Client: My target is an Rrf2 family transcriptional regulator from a Phycisphaerales bacterium: MLSQTTEYALRAMACLAQSPDALTPTPELAKKTDVPPNYLAKVLQQLSAADLITGRRGVGGGYRLSRTPAEIRFADVINAVSPIRRFDTPPSAEGVDSQSLGALYTRLDDAAKSVVDVCSKATLADVVSTVRGSAPMGNHQATTNNGRPDGWGSAANIGA

My starting design is a 63-residue minibinder: EDIREIFKRVMKVMSEGNSERFREYYDLLKEFLDSVEENGYKLDEDVLENLEEIAAILKMLIQ

The predicted pose of the binder on its target:
């Protein structure tokens, strides 16, 4: 299920963010995240393909973040494994009035926008800060200068 | 600290100020998706997958 993949990806990234300078072996990561090993392998392949994590083979190997936690938004993780798109046009359904579907889809698009906005503002640094109970928002601004898509409406997703 | 508990706390912080709105969005989306399944409405597969993903994230935000 696509929804489980996204949650598992976020758990894995949150776990790696706790020790960003250390490699975490895959079995340890599976245990810490409570992610089924088969799912975790798939998730790690997707995250690696998006250049969010770096792996090392062999004894003493594992994964770590490719960037600092502050440079990785929740939106980046979601786009790597299951992109969210805004709605361009209402879908059609047989036997249903198109005006009624249009009104429904406007509300569903508002929901999608709200989710995208939230995920584009939160970073993995917020995960680290939440462990200590302080959660400044400052590092989000520093990372928006570099590849600063506003999350979902640019090159970071397919809903351009 | 358990990563699942940390993750839950982060999701709660992300939803703060919008918690009731996210619940309303989730309920709306869940009712629509249930209706699609029950009545056999034909949606584009991409649209269905997108709606299911939004619902899953909303569910995480409101827990």
């Amino acid at each position: 299920m696509l929804s489980q993949t996204t949650e598992y990806a976020l758990r894995a990234m949150a776990c790696l963010a706790q020790s960003p300078d250390a490699l975490t072996p895959t079995p340890e990561l599976a245990k810490k995240t409570d992610v089924p090993p088969n799912y975790l392998a798939k998730v790690l392949q997707q995250l690696s393909a998006a250049d969010l994590i770096t792996g090392r083979r062999g004894v003493g190997g594992g994964y770590r973040l490719s960037r600092t936690p502050a440079e990785i938004r929740f939106a980046d993780v979601i786009n790597a494994v299951s992109p969210i798109r805004r709605f361009d046009t209402p879908p059609s359904a047989e036997g249903v009035d198109s005006q009624s579907l249009g009104a429904l889809y406007t509300r569903l698009d508002d929901a999608a926008k709200s989710v995208v906005d939230v995920c584009s503002k939160a970073t993995l640094a917020d995960v680290v800060s939440t462990v200590r109970g302080s959660a400044p928002m400052g590092n989000h601004q520093a990372t928006t200068n570099n590849g600063r898509p506003d999350g979902w409406g640019s090159a970071a997703n397919i809903g351009a | 600290e358990d990563i699942r508990e940390i993750f839950k706390r982060v999701m709660k912080v992300m939803s703060e100020g919008n918690s009731e709105r996210f619940r309303e969005y989730y309920d709306l989306l869940k009712e629509f998706l249930d209706s699609v399944e029950e009545n056999g409405y034909k949606l584009d597969e991409d649209v269905l997958e997108n709606l299911e993903e939004i619902a899953a994230i909303l569910k995480m935000l409101i827990q």

How does it sit on the target?

Consultant: The structures and binding changes here are computed, reflecting a model's assessment of each interface rather than measurements. All three binder helices take part. In helix 1, Ile3 lies against target Ala14 and Cys15, while Val10 and Met14 meet target Phe74. Helix 2 follows the target helix from Leu104 to Val118. In helix 3, Ile54 and Ile57 gather around target Ile84, and Asn50 hydrogen bonds to the backbone of target Arg85.

Client: What happens if the binder takes F22Y/F32M/N50W?

Consultant: It is predicted to bind much more weakly. In the starting binder, Phe22 meets target Val118, Phe32 covers target Leu104 and Leu108, and Asn50 holds the target backbone. The variant has no reliable placement, so the loss cannot be traced to one change.

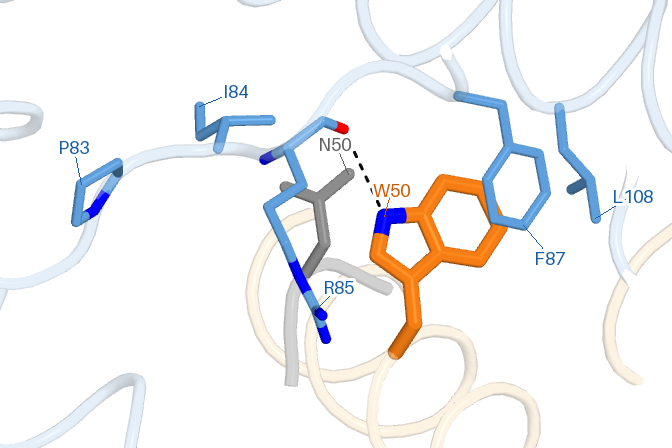
N50W near target Ile84, Arg85 and Phe87, with the old side chain gray, the new one orange and target residues blue. Here and below, any dashes link polar atoms that lie close in one sampled model; the text follows the consensus of the predictions, so the two can differ.

Client: What about I6A in helix 1?

Consultant: That is a better predicted binder, and it becomes the parent sequence for further changes. Ala6 touches target Val131, as isoleucine does. Elsewhere, binder Glu53 settles against target Ser82, and binder Asp46 loses its backbone hydrogen bond to target Arg85. These contacts do not clearly explain the gain.

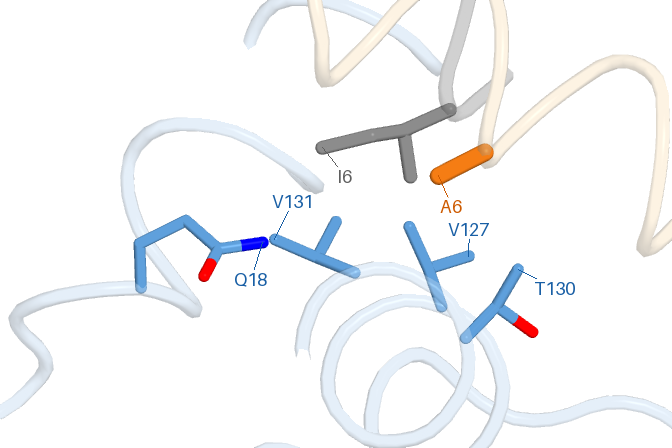
I6A beside target Val127, Thr130 and Val131.

Client: How does M60H in helix 3 compare with that parent sequence?

Consultant: It underperforms in silico and is dropped. Met60 rests against target Thr6 and Glu7, whereas histidine meets target Leu2 and the binder shifts. A flexible methionine may fit this helix surface better than a polar ring.

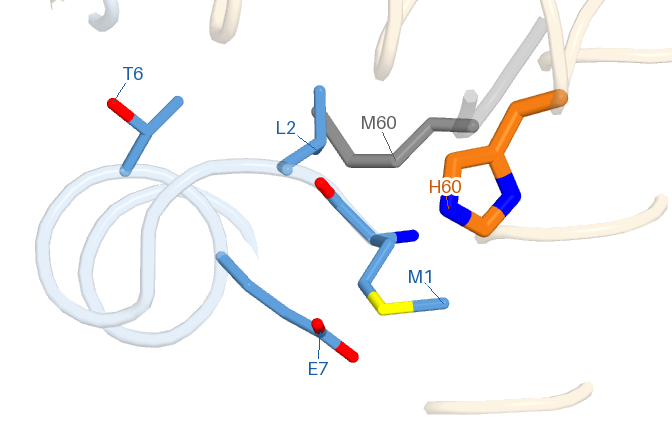
M60H with target Leu2, Thr6 and Glu7.

Client: And I3V/F7Y/Y25R?

Consultant: This step is predicted to destabilize the complex greatly. In the parent sequence, Ile3 meets target Ala14 and Cys15, Phe7 meets target Leu10, and Tyr25 lies over target Asp110 and Ala111. The changes trim a side chain, add a hydroxyl and introduce a charge, but without a trustworthy structure their effects cannot be separated.

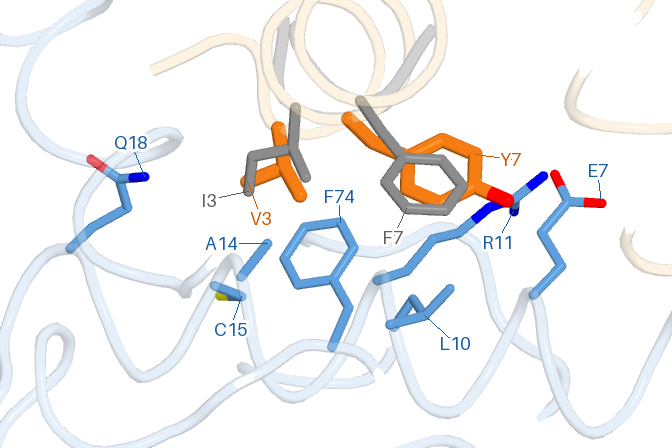
I3V/F7Y near target Leu10, Ala14 and Cys15.

Client: What does R4Q/A6M/A56T do?

Consultant: Predicted binding is about the same, so the parent sequence stays. Gln4 gives up arginine's salt bridge to target Asp34 but also removes a positive charge beside target Arg11, perhaps an even trade. Met6 reaches target Val127 as well as Val131, and Thr56 keeps alanine's contact with target Ser3.

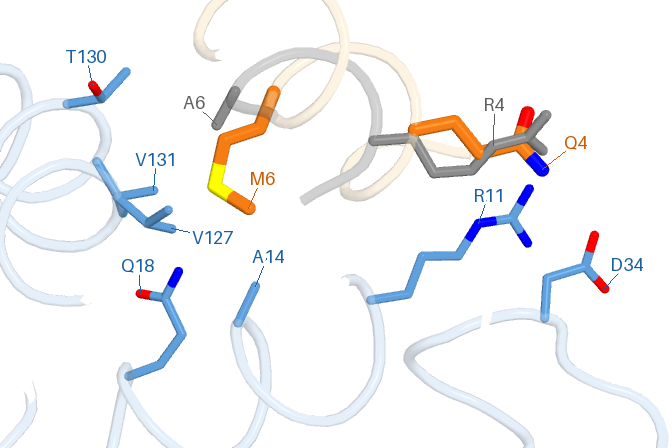
R4Q/A6M with target Arg11, Asp34, Val127 and Val131.

Client: How about D2A/F22I/L61N?

Consultant: It is a far poorer predicted binder. In the parent sequence, loop residue Asp2 has no consistent partner, Phe22 leans on target Val118, and Leu61 just grazes that valine. Losing hydrophobic cover there could matter, but the variant's position is too uncertain to tell.

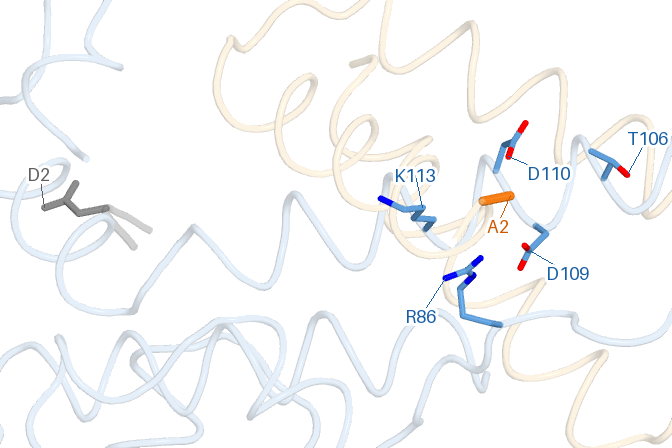
D2A, with the variant laid onto the earlier design's pose, and target Arg86, Asp109, Asp110 and Lys113 drawn.

Client: What comes of A56N?

Consultant: It performs much like the parent sequence in silico and is not kept. Where alanine touches target Ser3, asparagine hydrogen bonds to that residue's backbone and meets target Leu2. The new bond may only repay the cost of taking the amide out of water.

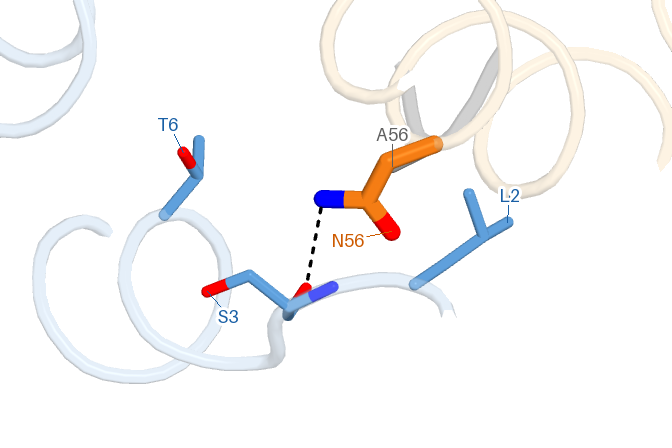
A56N beside target Leu2, Ser3 and Thr6.

Client: And I54W in helix 3?

Consultant: The variant is predicted to bind far worse. Binder Ile54 nestles among target Ile84, Ala112 and Val115, and with tryptophan no dependable binding arrangement emerges. The double ring is probably too large for that hydrophobic space.

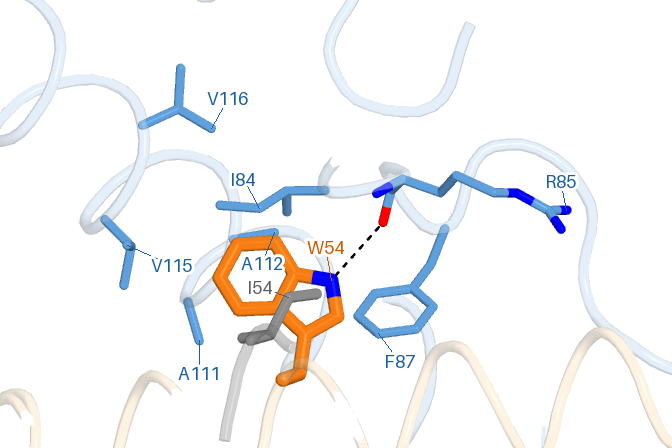
I54W among target Ile84, Phe87, Ala112 and Val115.

Client: What is the outcome of F7L/M11L/L58I?

Consultant: It is predicted to bind more tightly and becomes the parent sequence. Phe7 meets target Leu10, while Leu7 also reaches target Arg11, Phe74 and Val127. Leu11 and Ile58 keep the contacts with target Phe74 and Val115, respectively. The binder shifts, adding contacts such as its Val10 with target Asp126. Compact aliphatic side chains may let the helices seat better, though no single change can take the credit.

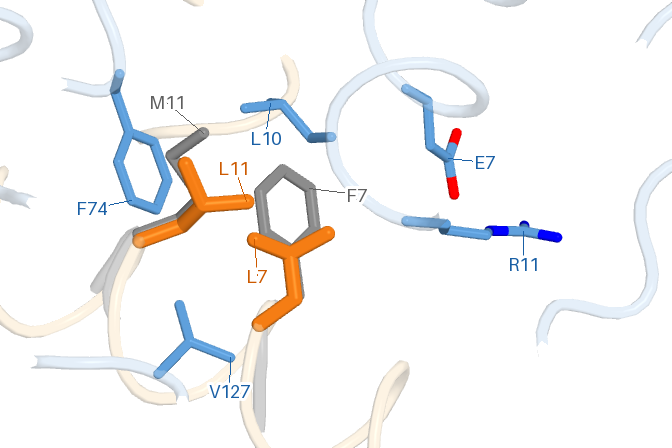
F7L/M11L with target Leu10, Arg11, Phe74 and Val127.

Client: From there, how does N50V fare?

Consultant: Predicted binding is weaker. Binder Asn50 lies along target Arg85 and hydrogen bonds to its backbone. Valine touches target Phe87 instead, and its side chain cannot make that bond. This target loop seems to prefer a polar partner for its backbone.

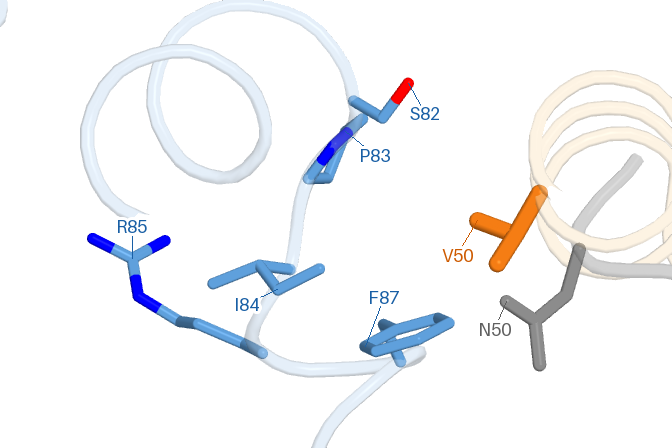
N50V near target Ile84, Arg85 and Phe87.

Client: What about R21I in helix 2?

Consultant: That gives a poorer predicted binder. Binder Arg21 only brushes target Ser114, and isoleucine finds no lasting contact, so the interface offers little explanation.

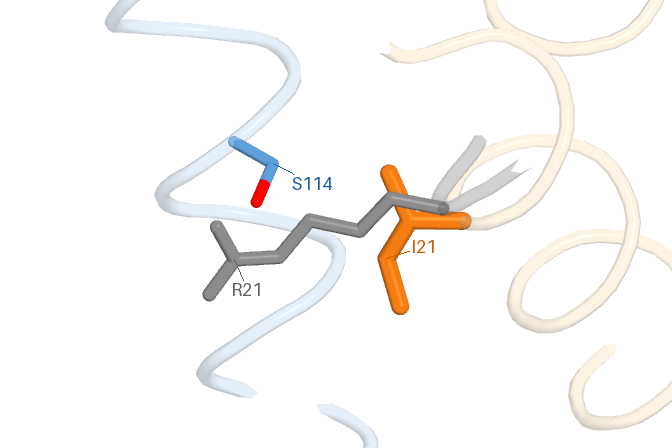
R21I with target Ser114.

Client: And the combination F22Y/L28Y/K42R?

Consultant: It is predicted to destabilize the complex. Phe22 spans target Ser114, Val115 and Val118, whereas Tyr22 keeps only Ser114, hydrogen bonding to its backbone. Tyr28 retains leucine's partners, target Leu104, Arg107 and Leu108. In the binder loop, Arg42 loses the backbone hydrogen bond that lysine makes with target Glu94. Either loss could contribute, as could altered contacts along helix 1.

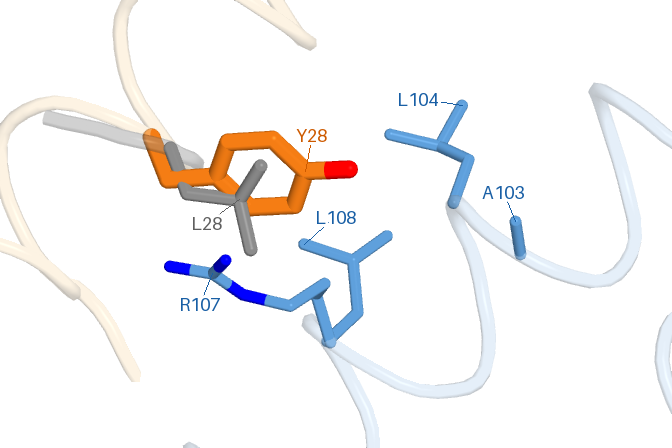
L28Y against target Leu104, Arg107 and Leu108.

Client: What does D44L do in that same binder loop?

Consultant: It underperforms by a wide margin in silico. Asp44 makes only glancing contact with target Ser92, and leucine has no regular partner, so contacts do not account for the drop. Aspartate might help shape the turn into helix 3, but that is conjecture.

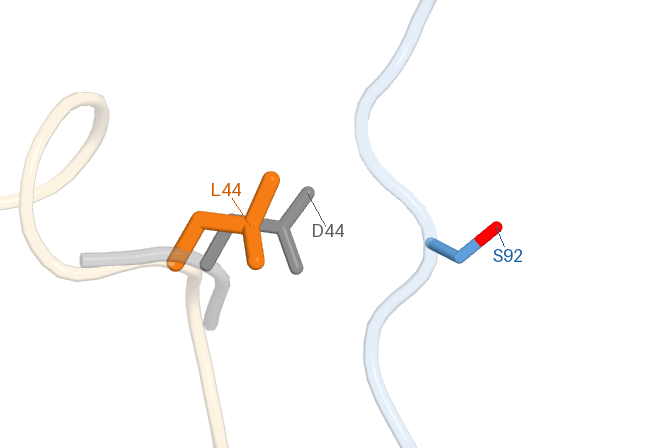
D44L with target Ser92.

Client: How does I54L compare?

Consultant: It is predicted to bind worse. Ile54 here meets target Ile84, Ala111 and Ala112, while leucine meets target Phe87, Ala112 and Val115. Binder Asn50 also loses its hydrogen bond to target Arg85. Together with the tryptophan result, this suggests that shape matters here as well as hydrophobicity.

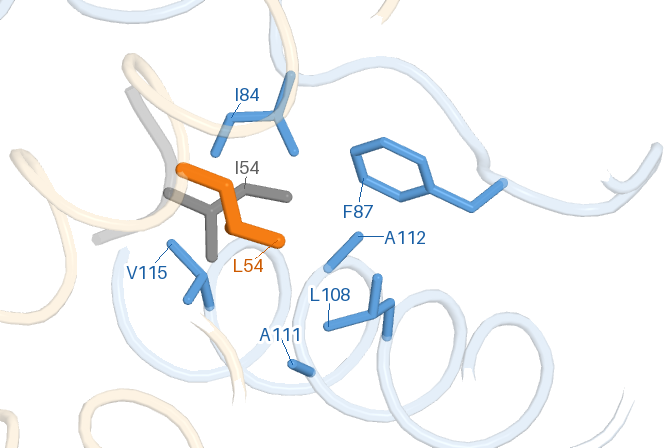
I54L among target Ile84, Phe87, Ala112 and Val115.

Client: What happens with F32R in helix 2?

Consultant: This change is predicted to stabilize the complex and joins the parent sequence. Phe32 touches target Leu101, Leu104 and Leu108, while arginine keeps only Leu104. Binder Met60 gains target Thr6, though other helix 3 contacts are lost. Arginine may lay its carbon chain on the leucine and leave its charge in water, but the contacts alone do not explain the gain.

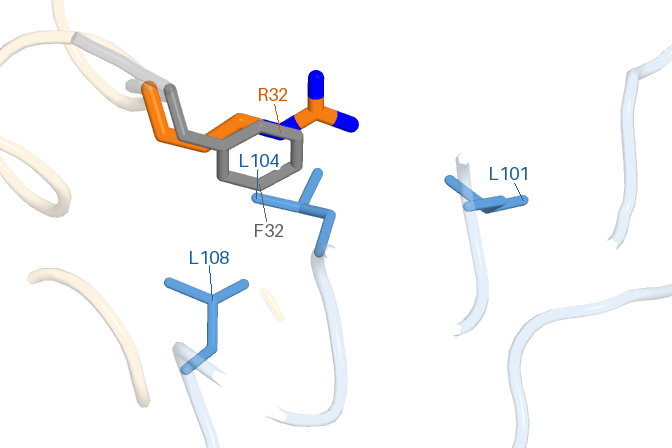
F32R beside target Leu101, Leu104 and Leu108.

Client: And R4S/M14K/Y25H?

Consultant: The prediction is for much weaker binding. Ser4 hydrogen bonds to target Arg11 but loses the salt bridge to target Asp34. Lys14 leaves methionine's contacts with target Phe74, Val118 and Cys119 and forms a salt bridge with target Asp126. His25 keeps most of tyrosine's contacts. This step cannot show which change is costly.

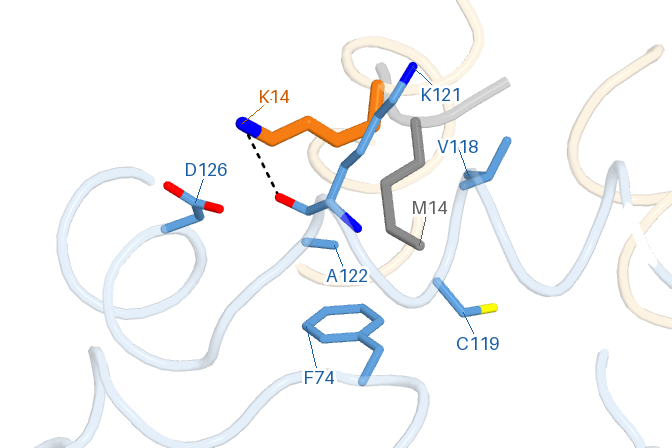
M14K with target Phe74, Val118, Cys119 and Asp126.

Client: What does Y25H do alone?

Consultant: It too is a far poorer predicted binder. Both rings touch target Asp110 and Ala111 and hydrogen bond to target Ser114, though histidine no longer lies against that serine. Tyrosine's larger ring may cover this helix better. This change alone suffices for a large loss, which leaves the effects of R4S and M14K unresolved.

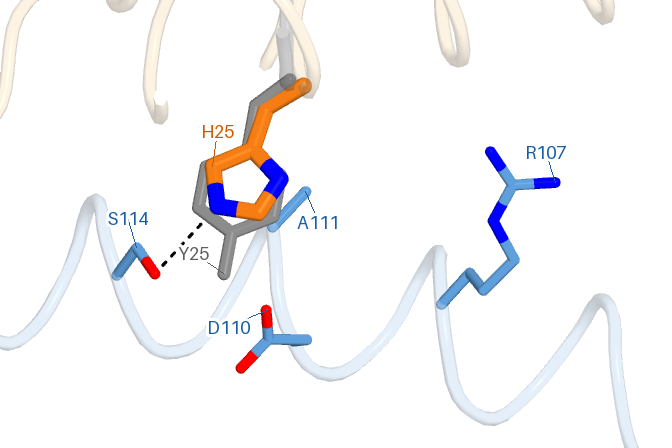
Y25H near target Asp110, Ala111 and Ser114.

Client: Which design comes out best overall?

Consultant: The one carrying I6A/F7L/M11L/F32R/L58I, which is predicted to bind far better than the start, with a confidently modelled interface. Its sequence is: EDIREALKRVLKVMSEGNSERFREYYDLLKERLDSVEENGYKLDEDVLENLEEIAAIIKMLIQ

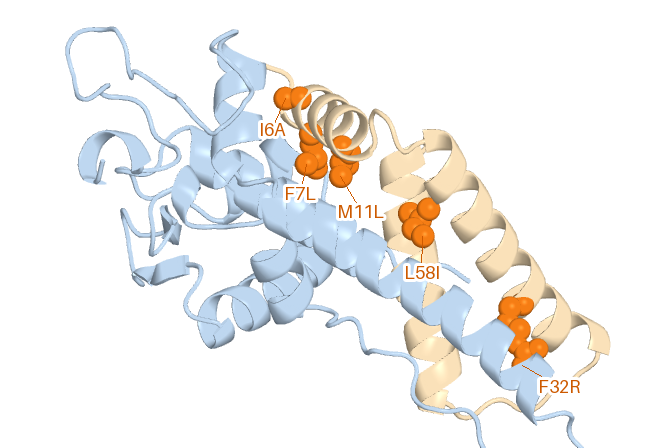
The final complex, with the target pale blue, the binder pale orange and the I6A/F7L/M11L/F32R/L58I side chains as orange spheres.

Client: So what does this target want from a binder?

Consultant: The predictions favor a closely fitted hydrophobic face across all three helices. In the best design, binder Leu7, Val10, Leu11 and Met14 surround target Phe74. Binder Phe22 covers target Val115 and Val118, while binder Leu28, Leu29 and Leu51 meet target Leu108. Binder Ile54, Ile57 and Ile58 fill the region around target Ile84 and Val115.

Single changes give the clearest predicted preferences in the binder: tyrosine at 25 against target Ser114, asparagine at 50 for the backbone of target Arg85, isoleucine at 54 and methionine at 60. They also favor alanine over isoleucine at 6 and arginine over phenylalanine at 32, while position 56 tolerates a small polar residue.

The predictions argue against enlarging or reshaping binder Ile54, placing histidine at 25 or 60, and swapping binder Arg21, Asp44 or Asn50 for hydrophobic residues. An added hydrogen bond or extra contact does not by itself mean tighter predicted binding.